The target is an SCP2 sterol-binding domain-containing protein from Actinomycetota, possibly just one domain of it. The site is mostly helical and largely nonpolar, taking in target residues K72, N79 to R88, F91 and the stretch from M95 to A103. The binder is a 68-residue minibinder.

Target sequence: MDLQYIKHYIAALPAMAQPHQEKIRGRDGTIKLAVGEAGTYMVTLRDGVVATEEGDGSADVTVRMSPQDFTKLTNGTLNVLAAAALGRIRFEGDMSLLIQLRAAFEG

Starting binder: METFEEKILKILEKHGITDPEEVQEIMENLKSYLELIKAAKGGKELSEEEQEEFLDDFDEGLEEALNQ

In silico complex, binder last:
Amino acid sequence: MDLQYIKHYIAALPAMAQPHQEKIRGRDGTIKLAVGEAGTYMVTLRDGVVATEEGDGSADVTVRMSPQDFTKLTNGTLNVLAAAALGRIRFEGDMSLLIQLRAAFEG
Amino acid sequence: METFEEKILKILEKHGITDPEEVQEIMENLKSYLELIKAAKGGKELSEEEQEEFLDDFDEGLEEALNQ
């Protein structure tokens, strides 16, 4: 049941990202989301457009976490700092895309 | 006067994390995450206020994560 929520949430990322197209523009790349038993997803950013697809291919950066932690992340209840410290969220590859996206959404 | 690292270690001890290997792994993970934060800020070191916010966030996050 929670696995279906995760699939739907990731499938909705393109629509959720559309209002932020100007902030995303120029930060092209591919992010692999490995969400345990919920599957692996490829998130592609190109010219401000976000596309998602279930798959396990080449990516600039891979982010790994459990389905439970992903769900907490999506509803704002995950403490990312503690999760990263404890190794619950793992980052592999070139962090530059994530750094650029975070800087672009700096409040 | 305690250093930022010493304050982190005290928080780990508060939450019962004292195994040397576990502490080392957590400190390495935190160092990597802090470099991500610094890069997002243009390479600037955290101010004293930002460090206190980090410590409070870390303490609260461990409480939540470890009491699940």

All structures and effects here come from computation and interface scores, not from experiment.

## Variant 1

Binder Q68, the last residue of the chain, only grazes target K72. How does the replacement Q68E fare?

Result: It outperforms the starting design in silico and becomes the current lead. E68 forms salt bridges with target K72 and R88, so charge complementarity probably explains the gain.

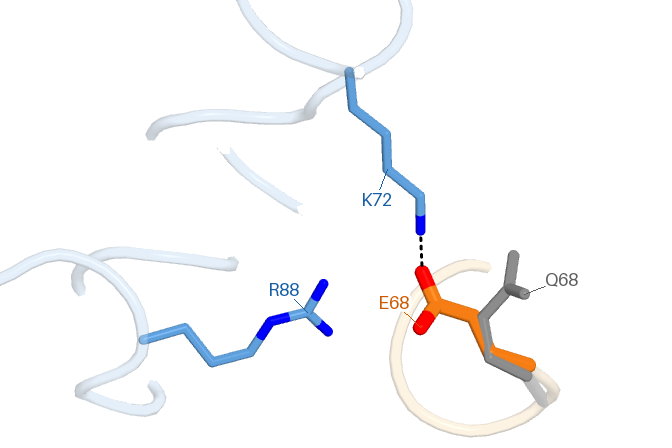
Q68E with target K72 and R88, showing the old side chain in gray, the new in orange and target residues in blue. In every panel, a dashed line is a polar contact in that particular model; the text goes by what most predictions agree on, which may be fewer bonds.

## Variant 2

Binder L36, in helix 2, packs against target M95 and I99, while E68 pairs with K72 and R88. What do L36F and E68R do together?

Result: The variant is inferior to the current lead by the score. F36 adds target L98 and R102 to its contacts, but R68 has no steady partner. Reversing the charge is a likely cost, though neither replacement is isolated.

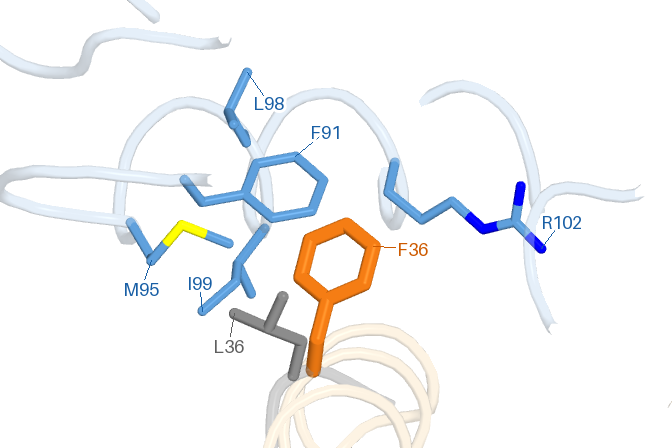
L36F with target F91, M95, L98, I99 and R102.

## Variant 3

Binder F58, in helix 3, rests on target L81 and A85. What follows from F58Y?

Result: It underperforms in silico. Y58 keeps L81 but loses A85, suggesting that the hydroxyl fits poorly against this nonpolar patch.

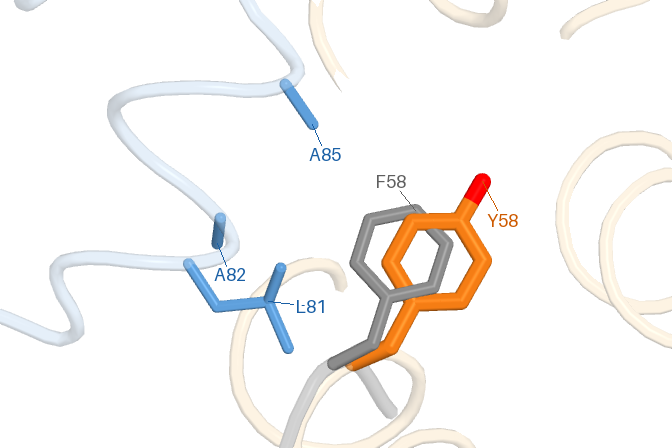
F58Y with target L81, A82 and A85.

## Variant 4

Binder E68 pairs with target K72 and R88. How does E68Y compare?

Result: By the score, it is inferior. Y68 makes no lasting target contact. Binder A65 gains a backbone hydrogen bond to R88, which apparently cannot make up for the salt bridges.

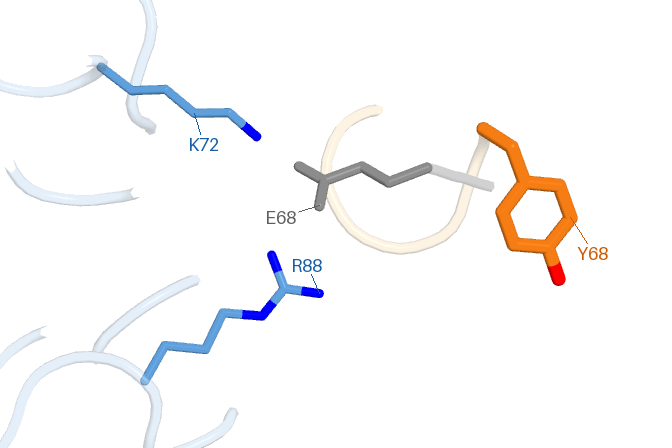
E68Y with target K72 and R88.

## Variant 5

Binder F54, in helix 3, packs against target L81. What is the effect of F54Q?

Result: The variant underperforms in silico. Q54 only brushes L81, and binder D57 loses its contacts with target N79 and L81, although binder L30 and S32 gain packing. The ring probably helps seat helix 3.

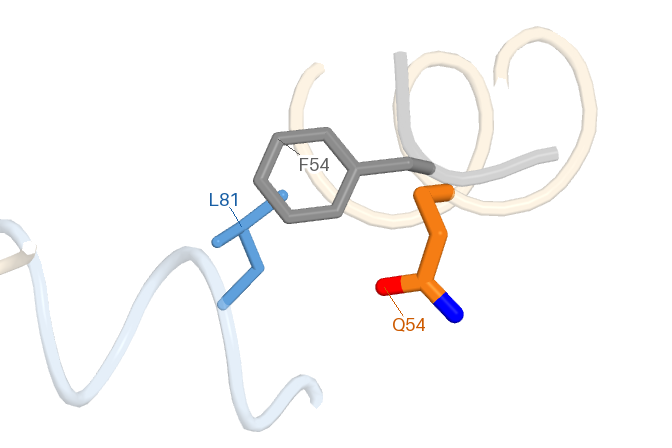
F54Q with target L81, the old binder overlaid on the new pose.

## Variant 6

Binder S32, in helix 2, has no steady target contact, while D57 hydrogen-bonds to target N79 and packs against L81. How do S32Q and D57N fare together?

Result: The pair is superior by the score, and both replacements join Q68E in the current lead. Q32 hydrogen-bonds to the backbone of target F91, while N57 keeps the aspartate's contacts. Longer reach at 32 or removal of the charge at 57 could be responsible.

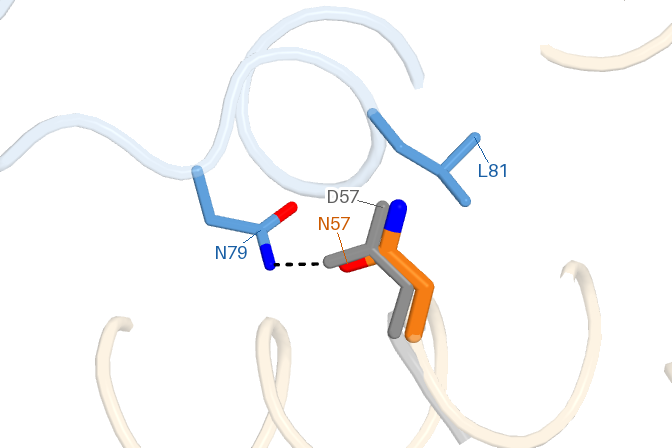
D57N with target N79 and L81.

## Variant 7

Binder Q32 bonds to the backbone of target F91, and F54 rests on L81. What comes of Q32E with F54W?

Result: The variant is about level in silico and is not kept. E32 loses the hydrogen bond, while W54 stays on L81. Helix 2 gains packing on target F91 and M95 and loses it on V80 and I99, changes that may offset each other.

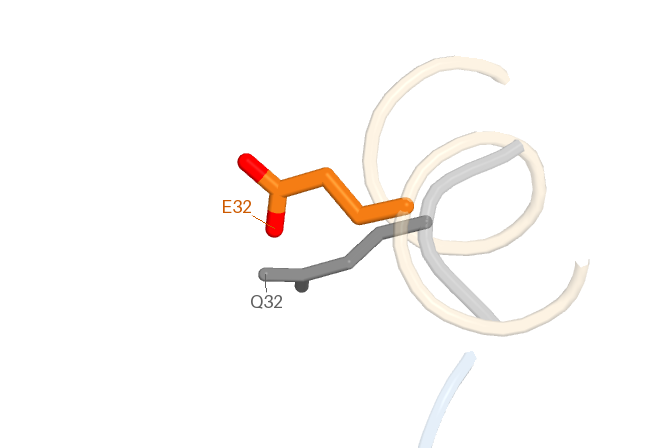
Q32E, with the old binder overlaid on the new pose and no target residue near enough to draw.

## Variant 8

In helix 3, binder F54 packs against target L81, and L62 against L86. How does F54Y with L62Q compare?

Result: It is far inferior by the score. Y54 still meets L81, but Q62 only skims target A82 and L86. Helix 2 gains packing on L81, L86 and F91 while losing V80 and I99. Added polarity on a hydrophobic face is a plausible cause, though either replacement could be to blame.

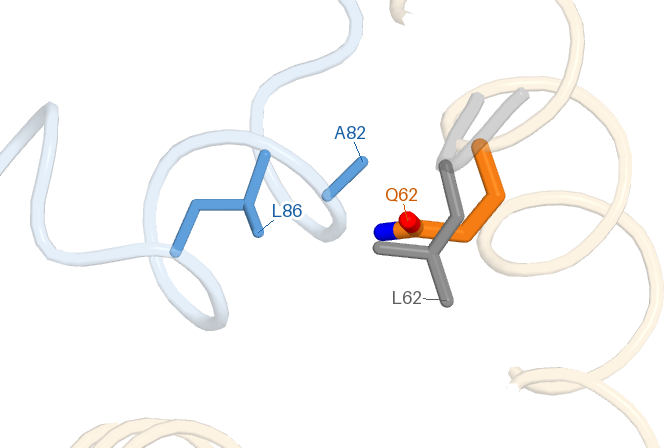
L62Q with target A82 and L86.

## Variant 9

Binder Y33, in helix 2, lies against target V80, L81 and A84. What does Y33A do?

Result: In silico, it underperforms. A33 scarcely reaches L81, and binder A40 loses target R102. New contacts from binder N29 and L30 seem unable to replace the ring's broad packing.

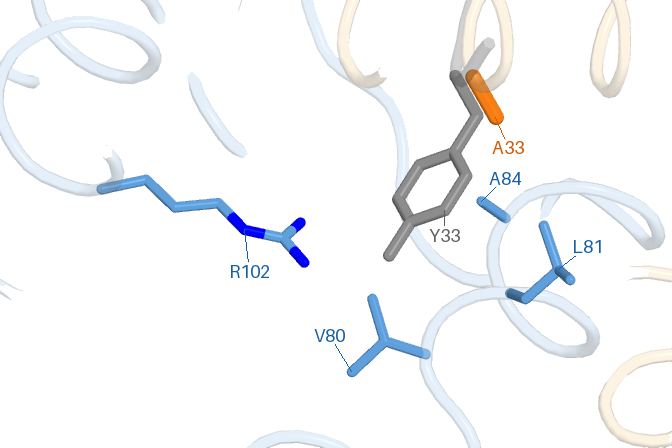
Y33A with target V80, L81, A84 and R102.

## Variant 10

Binder I26, in helix 2, packs against target A85. How does I26V fare?

Result: The score is essentially unchanged, and the current lead stands. V26 still covers A85, so the extra carbon seems dispensable. Binder E68 loses its salt bridge to R88 without evident cost.

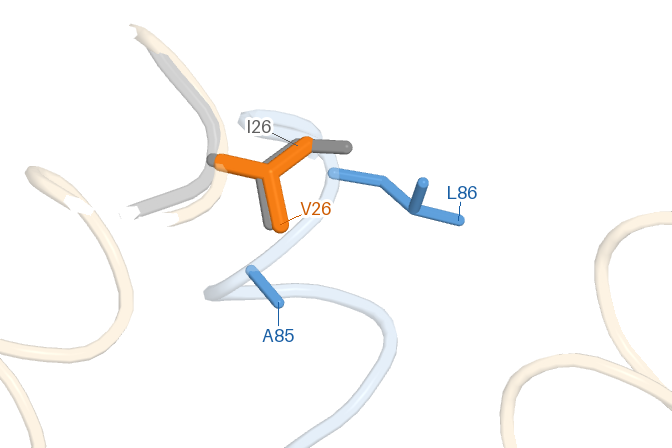
I26V with target A85 and L86.

## Variant 11

Binder I26 touches target A85, and L36 touches M95 and I99. What happens with I26W and L36W?

Result: The variant underperforms by a wide margin in silico. The complex cannot be placed reliably, so no contacts can be read. Excess bulk at either or both positions is a possible cause.

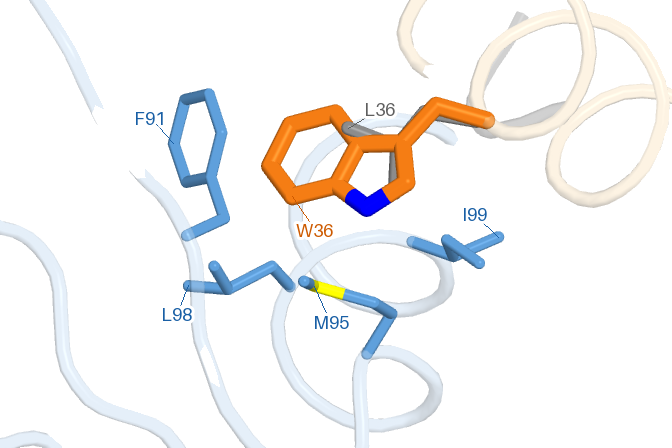
L36W with target F91, M95, L98 and I99.

## Variant 12

Binder E68 forms salt bridges with target K72 and R88. What is the effect of E68H?

Result: It is inferior by the score. H68 finds no stable partner. Like tyrosine and arginine, it lacks the negative charge these basic residues appear to favor.

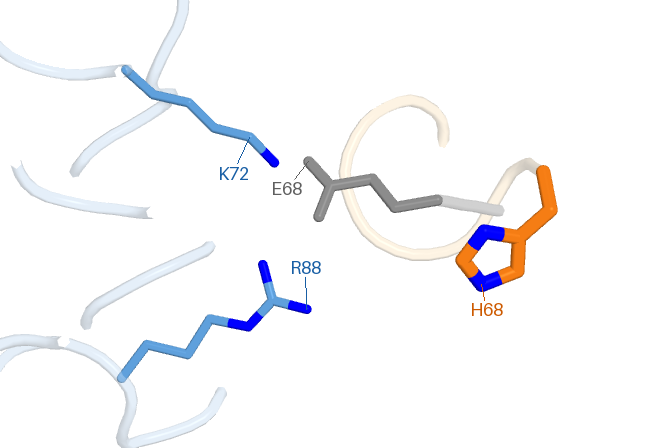
E68H with target K72 and R88.

## Variant 13

Binder L36 packs against target M95 and I99. How does L36M compare?

Result: It outperforms the current lead in silico and is carried forward. M36 keeps those contacts and adds target F91. Its flexible, unbranched chain probably follows this hydrophobic surface more closely.

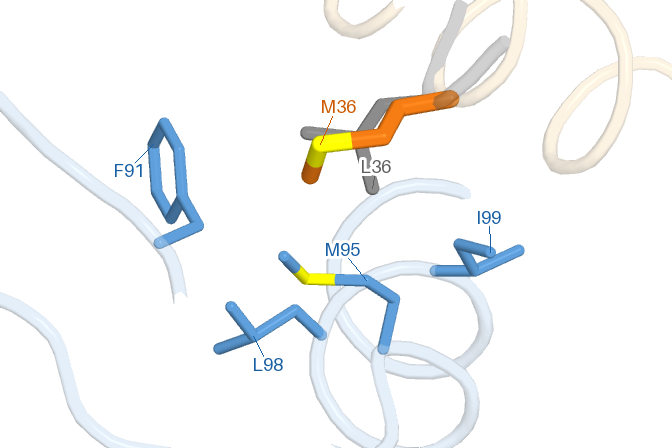
L36M with target F91, M95, L98 and I99.

## Variant 14

Binder I26 still rests on target A85. What does I26V do now that M36 is present?

Result: It again ties in silico and is not adopted. V26 retains A85, so either side chain seems adequate. The hydrogen bond from binder Q32 to target F91, absent in the current lead, reappears without evident benefit.

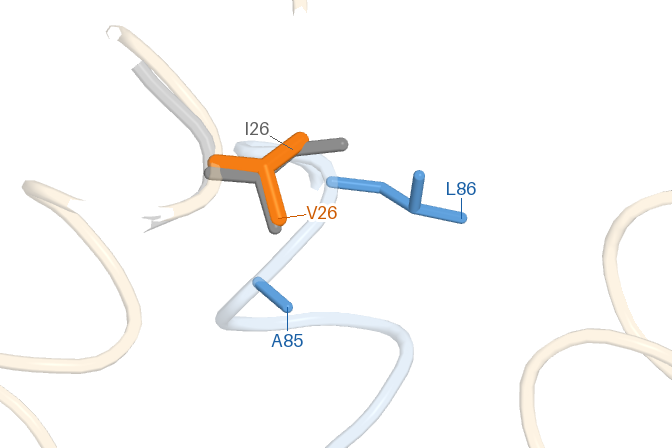
I26V with target A85 and L86.

## Variant 15

Binder H15, in helix 1, has no steady target contact, and I26 packs against target A85. How do H15Q and I26V fare together?

Result: By the score, the pair is inferior. Q15 also stays off the target, V26 only grazes A85, and binder A40 loses target R102 and A103. Since I26V alone is neutral, H15Q or the combination is implicated, though the contacts do not show how.

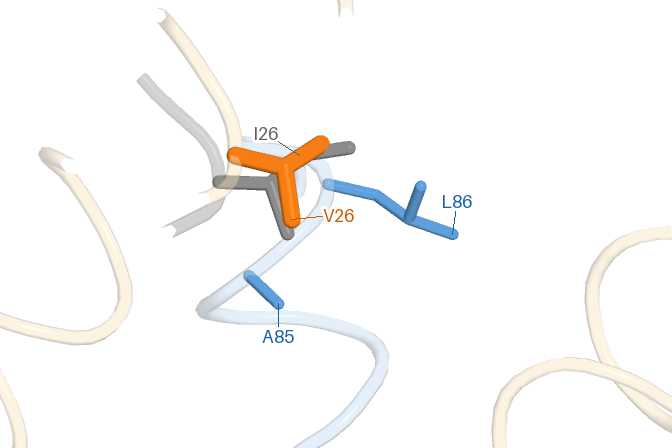
I26V with target A85 and L86.

## Variant 16

Binder F54 packs against target L81. What does F54W do alone?

Result: This variant underperforms in silico. W54 keeps L81 and binder Y33 gains target F91, but binder A39 and A40 lose I99, R102 and A103. The larger ring may shift helix 2. Its earlier tie alongside Q32E, before L36M, suggests that context matters.

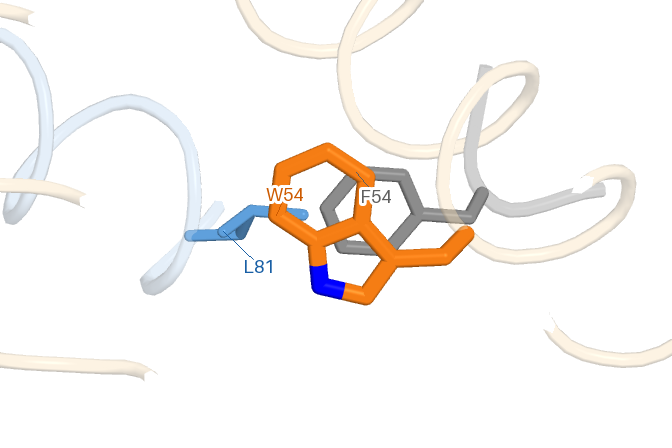
F54W with target L81.

## Variant 17

Binder A39, in helix 2, touches target I99. How does A39L compare?

Result: The score barely moves, and the replacement is not kept. L39 still touches I99, and binder Q32 regains its bond to F91, while A40 loses R102 and A103. The extra bulk seems to bring no net gain.

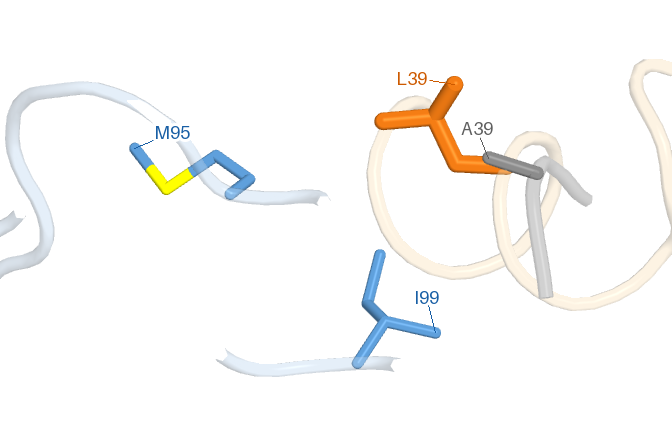
A39L with target M95 and I99.

## The final design

The best design is variant 13, carrying S32Q, L36M, D57N and Q68E. It far outperforms the start in silico, and its interface is predicted with confidence.

Final binder: METFEEKILKILEKHGITDPEEVQEIMENLKQYLEMIKAAKGGKELSEEEQEEFLDNFDEGLEEALNE

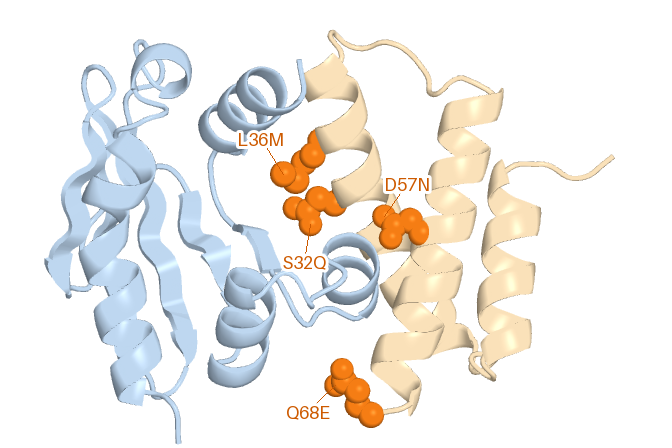
The final complex, with the target in pale blue, the binder in pale orange and side chains that differ from the start as orange spheres.

## What this target wants

The predictions favor hydrophobic packing around target L81, A85 and L86, supplied by binder L30, Y33, F54, F58 and L62, with isoleucine or valine at 26. They prefer a ring to alanine at 33, and phenylalanine at 54 and 58. At binder position 36 they favor methionine, which spans target F91, M95 and I99, while alanine suffices at 39.

Among polar contacts, they favor glutamate at binder position 68, whose salt bridge to target K72 persists in the final model while that to R88 does not. Binder N29 hydrogen-bonds to the backbone of target A85, and N57 to N79. N57 and Q32 are supported only as a pair, and the Q32 bond comes and goes.

The predictions disfavor neutral or positive residues at 68 and added polarity on the packing face of helix 3. Large aromatics at 26 and 36 also look risky, though they appear only in combined replacements.